# A minibinder against a cyanobacterial glyoxalase-family protein

The starting design is a 68-residue minibinder that sits against a glyoxalase/fosfomycin resistance/dioxygenase domain-containing protein from Cyanophyceae. All structures and binding changes here are computational predictions, not observations.

Target sequence: MVKINMQYNSIIITIATVNFDNIVSFYTQLLEQKPKKLIPHIYAEFQISGLKLGIFKPKSANEPEFVTYVQSPLSLCLEVNNLETAISHLTSLGCTPPGAISTASHGQEIYAYDPDGNRLILHQSHQEGTGNREQGTGNREQANIITTDN

Starting design: GIESIRYILHVRLDGSIRVRVRVRDDTREREATFLFPPDGEIEVESYRAESEEEVIALLEIVLRRLAQ

Computed backbone of the complex, before any changes:
């Protein structure tokens, strides 16, 4: 496949929340790291491997915007070493995943939700150590279909 | 016009980020999966689109939304 040379510094996701302290506390505990940047009650930023995750409190003067949010067009999938351990960790944080582990082509996964209801996907790749990269046609098109490169 | 854009970002243990983007407009749907390595050039991992020009347009959508 063609490699594309386009400039960028980093990839970032931002989450708006009216429950700033609670959401930041959740991600601090889930990720076991303090925010890399913190403006109290306004903005927090975490680094997750190569991704920046920003959490901000919208200004109240500005919005019906978050009153009209129906659902996010964006899903964050986190690779974990052990899915059962991650589920236990989420449970200890009060956010037990409501569904069951499902099997995907290259591992197992489960939907989880933060305290605001933002969806997360927890994925554990097979532990064979030789993830195969399939040539050619696109991967399957479920949300969260993953071709492992481990 | 574009009716919806969906993104899935998979944060991988090796520091790379896989981004799948799916765009639907009033006539059809198209999608691509891009790999953003910690170093090096962006790769196109897979796509369902009618041309290389469309794949590049999908990448521009991703970078406009997610890149700094």
């Amino acid at each position: 496949m063609v490699k594309i040379n386009m400039q960028y510094n980093s990839i970032i996701i931002t989450i708006a929340t009216v429950n700033f302290d609670n959401i930041v506390s959740f991600y601090t505990q889930l990720l076991e790291q303090k925010p890399k940047k913190l403006i109290p009650h306004i903005y927090a930023e975490f680094q997750i491997s190569g991704l920046k995750l920003g959490i901000f409190k919208p200004k109240s003067a500005n919005e019906p915007e978050f009153v009209t949010y129906v659902q996010s067009p964006l899903s964050l999938c986190l690779e974990v070493n052990n899915l059962e351990t991650a589920i236990s960790h989420l449970t200890s944080l009060g956010c037990t995943p409501p569904g069951a582990i499902s099997t995907a082509s290259h591992g197992q996964e489960i939907y989880a939700y933060d305290p605001d209801g933002n969806r997360l996907i927890l994925h554990q790749s097979h532990q064979e150590g030789t993830g195969n990269r399939e040539q050619g046609t696109g991967n399957r098109e479920q949300a969260n279909i993953i071709t492992t490169d481990n | 016009g574009i009716e919806s854009i969906r993104y899935i970002l998979h944060v991988r243990l090796d520091g790379s980020i896989r981004v799948r983007v799916r765009v639907r407009d009033d006539t059809r749907e198209r999608e691509a999966t891009f790999l953003f390595p910690p170093d090096g050039e962006i790769e196109v991992e897979s796509y369902r689109a009618e041309s290389e020009e469309e794949v590049i347009a999908l990448l521009e959508i991703v970078l406009r939304r997610l890149a700094q």

The binder's first strand pairs with the target backbone from P73 to E79, while its fourth strand lies along the target's N-terminal segment. Its helix and tail reach target residues between I4 and I12. Below, residues belong to the binder unless marked as the target's, and each trial is compared with the current lead, the best design so far.

## The C-terminal end and the first strand

Trial 1 makes the tail swap Q68→D, and as a result much predicted affinity is lost. Q68 hydrogen-bonds to target S10 and K52, rests against target I12 and pairs with the backbone of target N9 and S10. The variant cannot be placed reliably on the target. Aspartate may be too short for these contacts, and its side chain cannot donate a hydrogen bond.

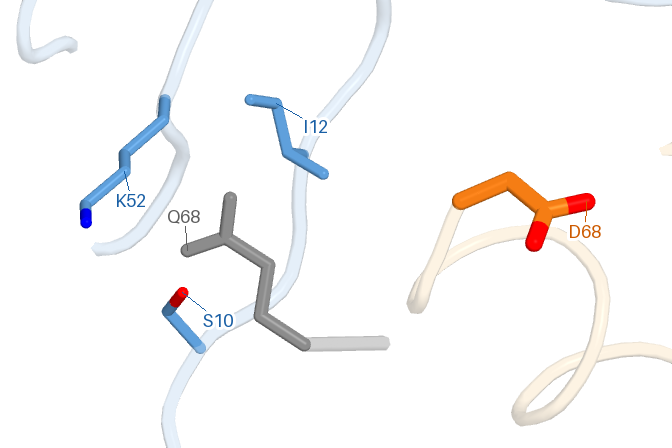
Q68→D overlaid on the earlier pose, with the old side chain gray, the new one orange and target S10, I12 and K52 blue. Only one of the repeated predictions is pictured each time, with dashes for its possible hydrogen bonds; the text follows the consensus of the predictions, so the two can differ.

With Y7→F in the first strand, the binder of trial 2 is predicted to roughly match the current lead. Both residues touch target L74 and form backbone hydrogen bonds with target P73 and S75, so the hydroxyl seems dispensable. Y7 stays.

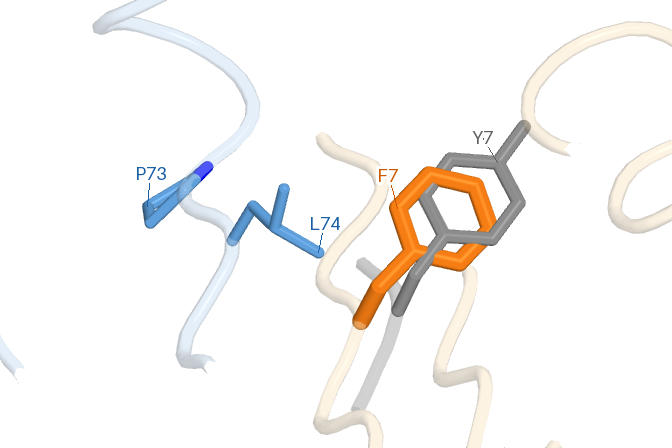
Y7→F beside target P73 and L74.

Given L66→Y near the end of the helix, trial 3 is expected to fall far short of the current lead. L66 makes a backbone hydrogen bond with target I12, whereas the variant has no dependable binding position. The surroundings are hydrophobic and may not accommodate a ring tipped with a polar hydroxyl.

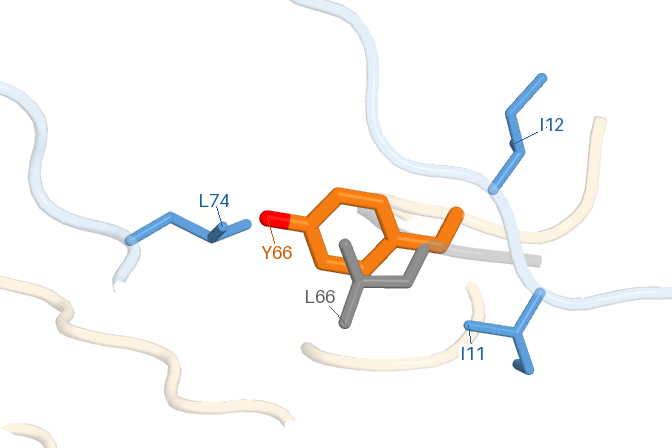
L66→Y overlaid on the earlier pose, with target I11, I12 and L74.

For R6→D in trial 4, the computed change in binding is a large decrease. R6, in the first strand, only brushes target Q71, S72 and P73, and the variant's placement is uncertain. Such light contacts do not explain the loss, though charge reversal or aspartate's poor fit to strands could contribute.

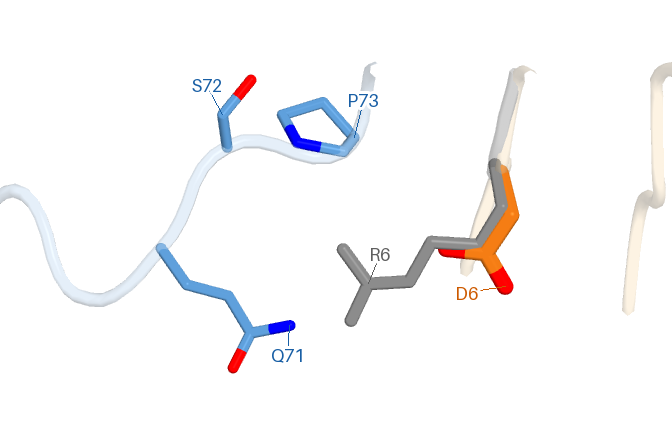
R6→D overlaid on the earlier pose, with target Q71, S72 and P73.

R12→H, at the end of that strand, costs trial 5 a great deal of predicted affinity. R12 makes a backbone hydrogen bond to target S49, and no convincing complex emerges with histidine. That bond alone does not explain the side-chain preference, but arginine's charge may suit nearby target E79.

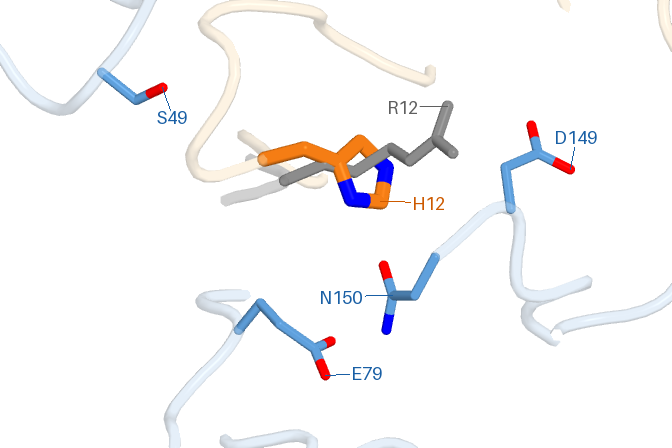
R12→H overlaid on the earlier pose, with target S49, E79, D149 and N150.

## The fourth strand and the target's N-terminus

With E41→N in place, the binder of trial 6 is predicted to outbind the current lead. E41 lies against target K3, while N41 has no stable partner. The binder shifts: E52 and V55 reach target V2, I42 trades its backbone bond to target I4 for packing, and E43 leaves target K3. The benefit may come from this repositioning. N41 is carried forward.

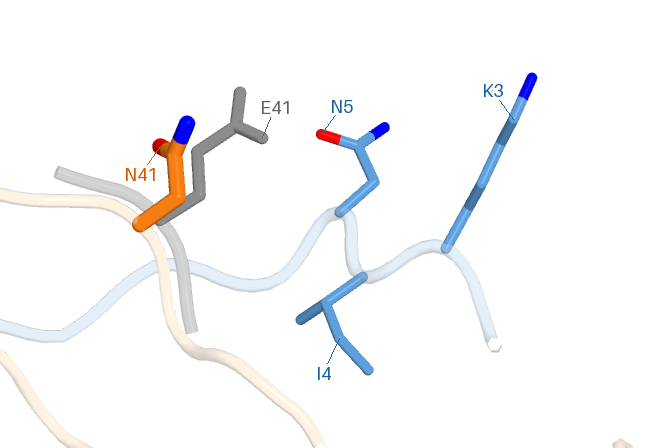
E41→N beside target K3, I4 and N5.

## The first hairpin and the hydrophobic patch

Given D14→H in the loop after the first strand, trial 7 is expected to bind far more weakly than the current lead. D14 only grazes target S49, and the variant has no trustworthy pose. The contacts offer no explanation, although aspartate often stabilizes tight turns.

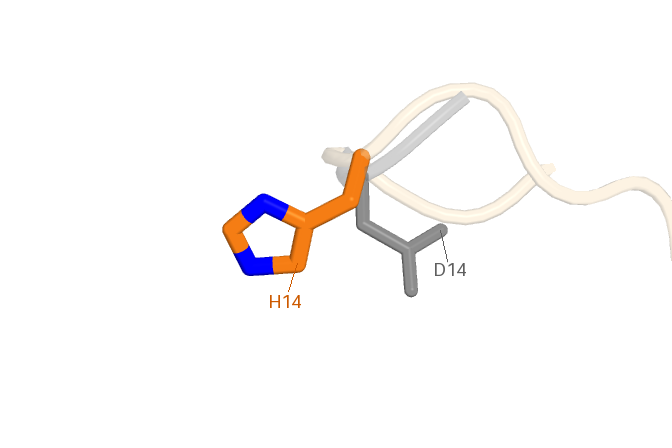
D14→H overlaid on the earlier pose, with no target residue close enough to draw.

For L9→T in trial 8, modelled binding drops sharply. L9 pairs with the backbone of target S75 and C77 and leans on target L74. With threonine the complex is no longer well defined, perhaps because a smaller, more polar side chain underfills this hydrophobic site.

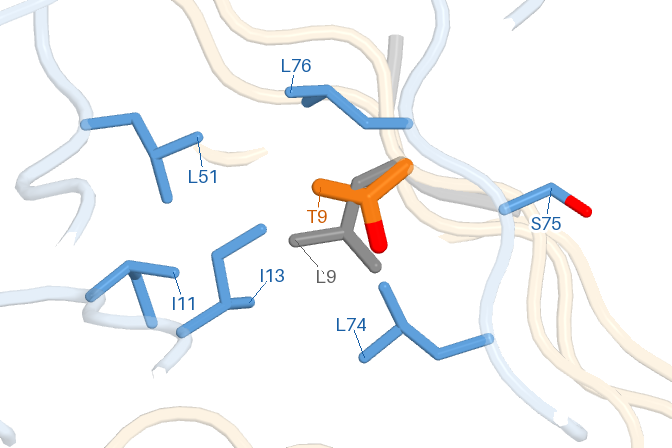
L9→T overlaid on the earlier pose, with target I11, I13, L51 and L74.

Trial 9 combines I5→K + L66→F, and predicted affinity is gained. Position 5, in the first strand, skims target P73 before and after. F66 keeps the backbone bond to target I12 and adds packing against target I13 and L74, while Y7 and L9 lose touch with target L74. I42 exchanges packing for a backbone bond with target I4, and V44 gains one with target V2. The nonpolar ring plausibly helps, but neither swap is tested alone. Both are kept.

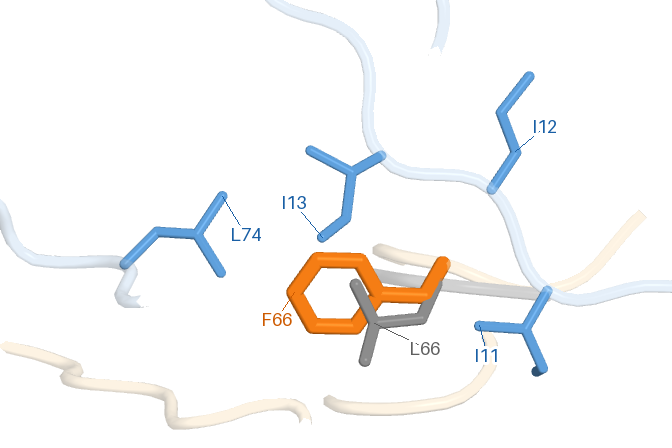
L66→F among target I11, I12, I13 and L74.

With L9→W, the binder of trial 10 is predicted to underperform the current lead by a wide margin. L9 now nestles against target I13, and the tryptophan variant finds no reliable fit. Taken with threonine, this suggests a site that needs a hydrophobic side chain of about leucine's size.

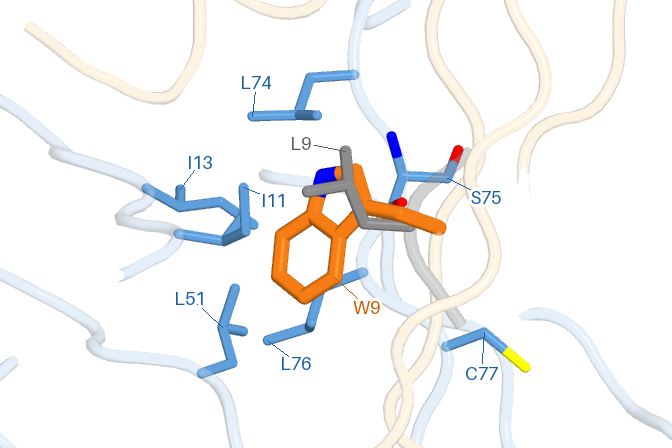
L9→W overlaid on the earlier pose, with target I11, I13, L51 and L74 to C77.

Given I17→F in the second strand, trial 11 is expected to fall well below the current lead. I17 fits against target I11, G50 and L51, but the variant's position is unresolved. Both side chains are hydrophobic, so the ring's bulk or shape is the likelier problem.

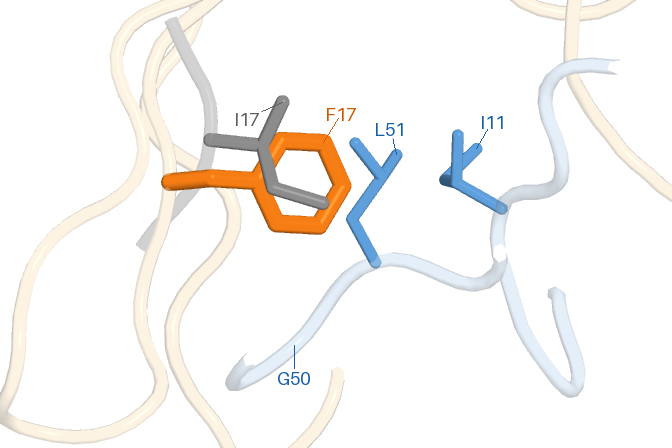
I17→F beside target I11, G50 and L51.

For the loop swap L13→Q in trial 12, the computed change in binding is an increase. Both residues contact target E79 and I146. Elsewhere, I42 gains packing with target I4, and E52 and V55 with target V2, while H10, V11 and P37 lose contacts with target H123, S49 and Y8, respectively. A polar amide may be a better neighbor for the target's glutamate, though the contacts do not settle this. Q13 joins the current lead.

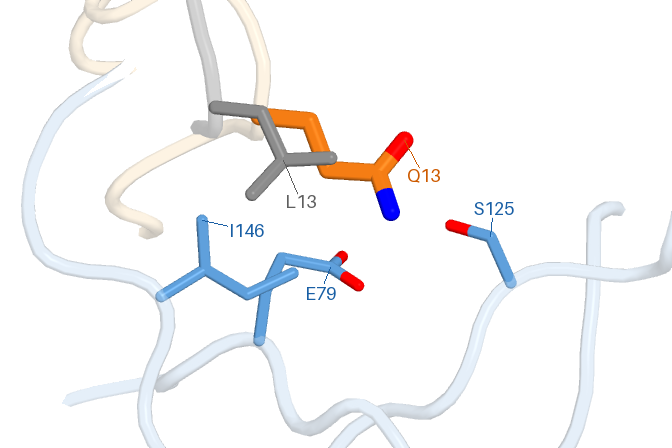
L13→Q beside target E79, S125 and I146.

As a result of G15→Y at the start of the second strand, trial 13 loses much predicted affinity. G15 lightly touches target S49 and G50, and the variant yields no credible complex. There may be no room for a ring, or the turn may need glycine's flexibility.

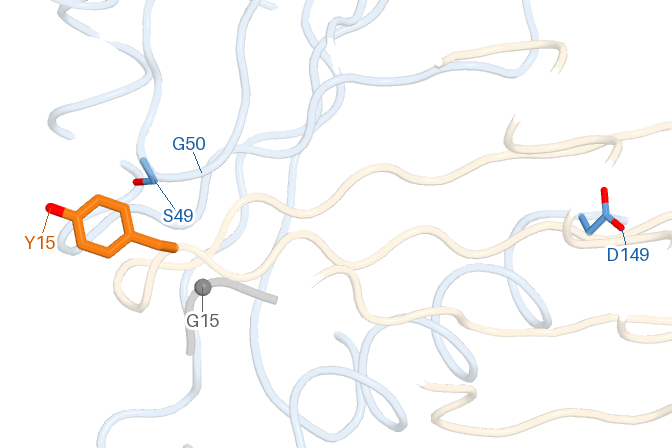
G15→Y beside target S49, G50 and D149.

With R12→Y, the binder of trial 14 is predicted to trail far behind the current lead. R12 at this stage only grazes target E79. Y12 makes a backbone hydrogen bond to target S49 and meets target R140, but the binder shifts, bringing Y47 to target V2 and pulling Q13 off target E79 and I146. As with histidine, an aromatic ring seems a poor substitute for a flexible, positive side chain.

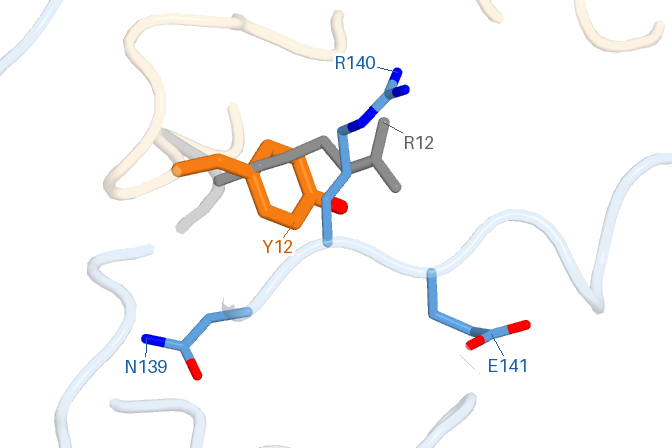
R12→Y with the old binder overlaid on the new pose, beside target N139, R140 and E141.

## The third strand and the helix

Given P37→R in the third strand, trial 15 is expected to surpass the current lead in binding. P37 has only marginal contact with target Y8, whereas R37 and its neighbor F36 both make backbone hydrogen bonds to it. V11 and R12 regain target S49, while I56, E60 and Q68 lose contacts with target V2, M6 and N9, respectively. Proline restricts the backbone and lacks an amide hydrogen, so its removal may matter more than the added charge. R37 is retained.

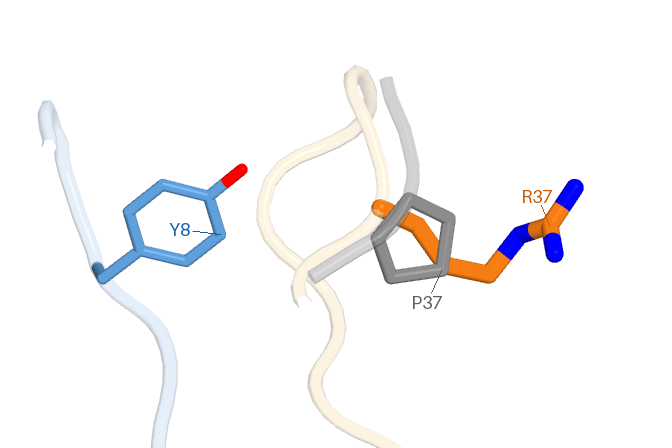
P37→R beside target Y8.

For F66→G in trial 16, modelled binding falls steeply. Glycine gives up the packing against target I13 and L74 and the backbone bond to target I12, which it now scarcely reaches. Among other changes, L59 loses target M6 and Y7 returns to target L74. The result supports a role for the ring, though glycine may also loosen the helix.

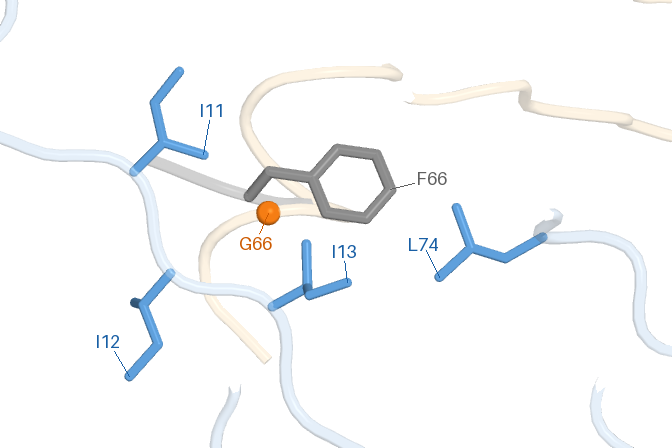
F66→G among target I11, I12, I13 and L74.

Trial 17 makes the helix swap I56→A, and predicted affinity is lost. I56 lightly touches target V2, K3, I4 and M6, while alanine holds no lasting contact. F36 and G40 lose hydrogen bonds with target Y8, as does N41 with target Q7, although Q68 regains target N9. Isoleucine's bulk may help seat the target's N-terminal segment.

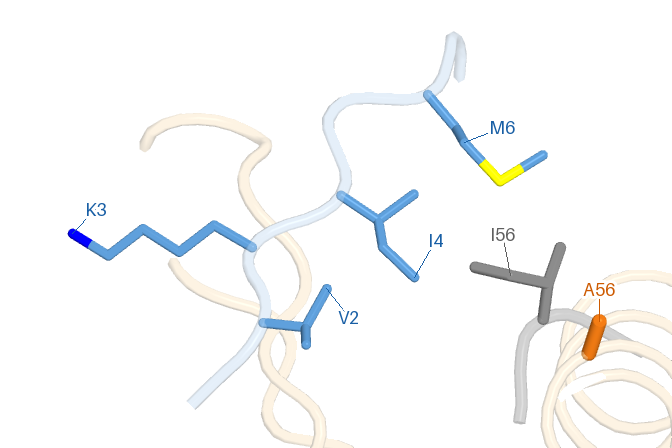
I56→A beside target V2, K3, I4 and M6.

## The whole interface

The best design is that of trial 15, carrying I5→K + L13→Q + P37→R + E41→N + L66→F. It is predicted to bind far better than the start, and its interface is modelled with confidence.

Final design: GIESKRYILHVRQDGSIRVRVRVRDDTREREATFLFRPDGNIEVESYRAESEEEVIALLEIVLRRFAQ

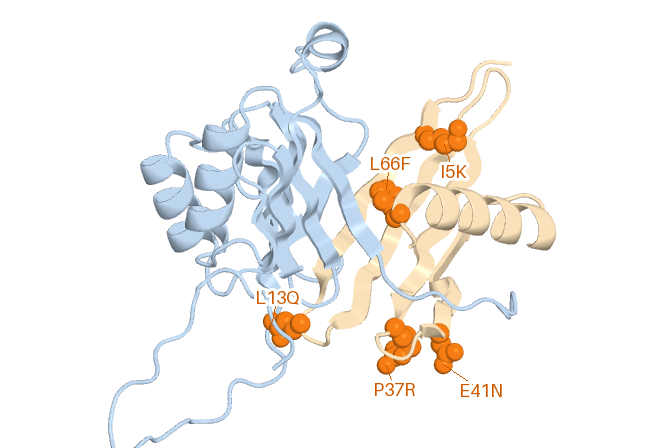
The final complex, with the target pale blue, the binder pale orange and side chains that differ from the start as orange spheres.

The predictions favor a first strand that pairs with target P73, S75 and C77 through positions 7, 9 and 11, backed by closely fitted hydrophobic side chains. Leucine at 9, isoleucine at 17 and phenylalanine at 66 cover the patch formed by target I11, I13, L51 and L74. Either tyrosine or phenylalanine serves at 7.

Along the target's N-terminal segment, they favor hydrogen bonding from R37 and N41, with nonpolar support from F36, I42, V44, I56, L59 and L63. Glutamine suits 13 and 68. R6, R12, D14 and G15 are best kept despite their sparse contacts.

The changes to avoid, on these predictions, are rings at 12, 14, 15 or 17, aspartate at 6 or 68, a small polar or oversized residue at 9, trimming 56 to alanine, and either adding a hydroxyl to the ring at 66 or removing that side chain.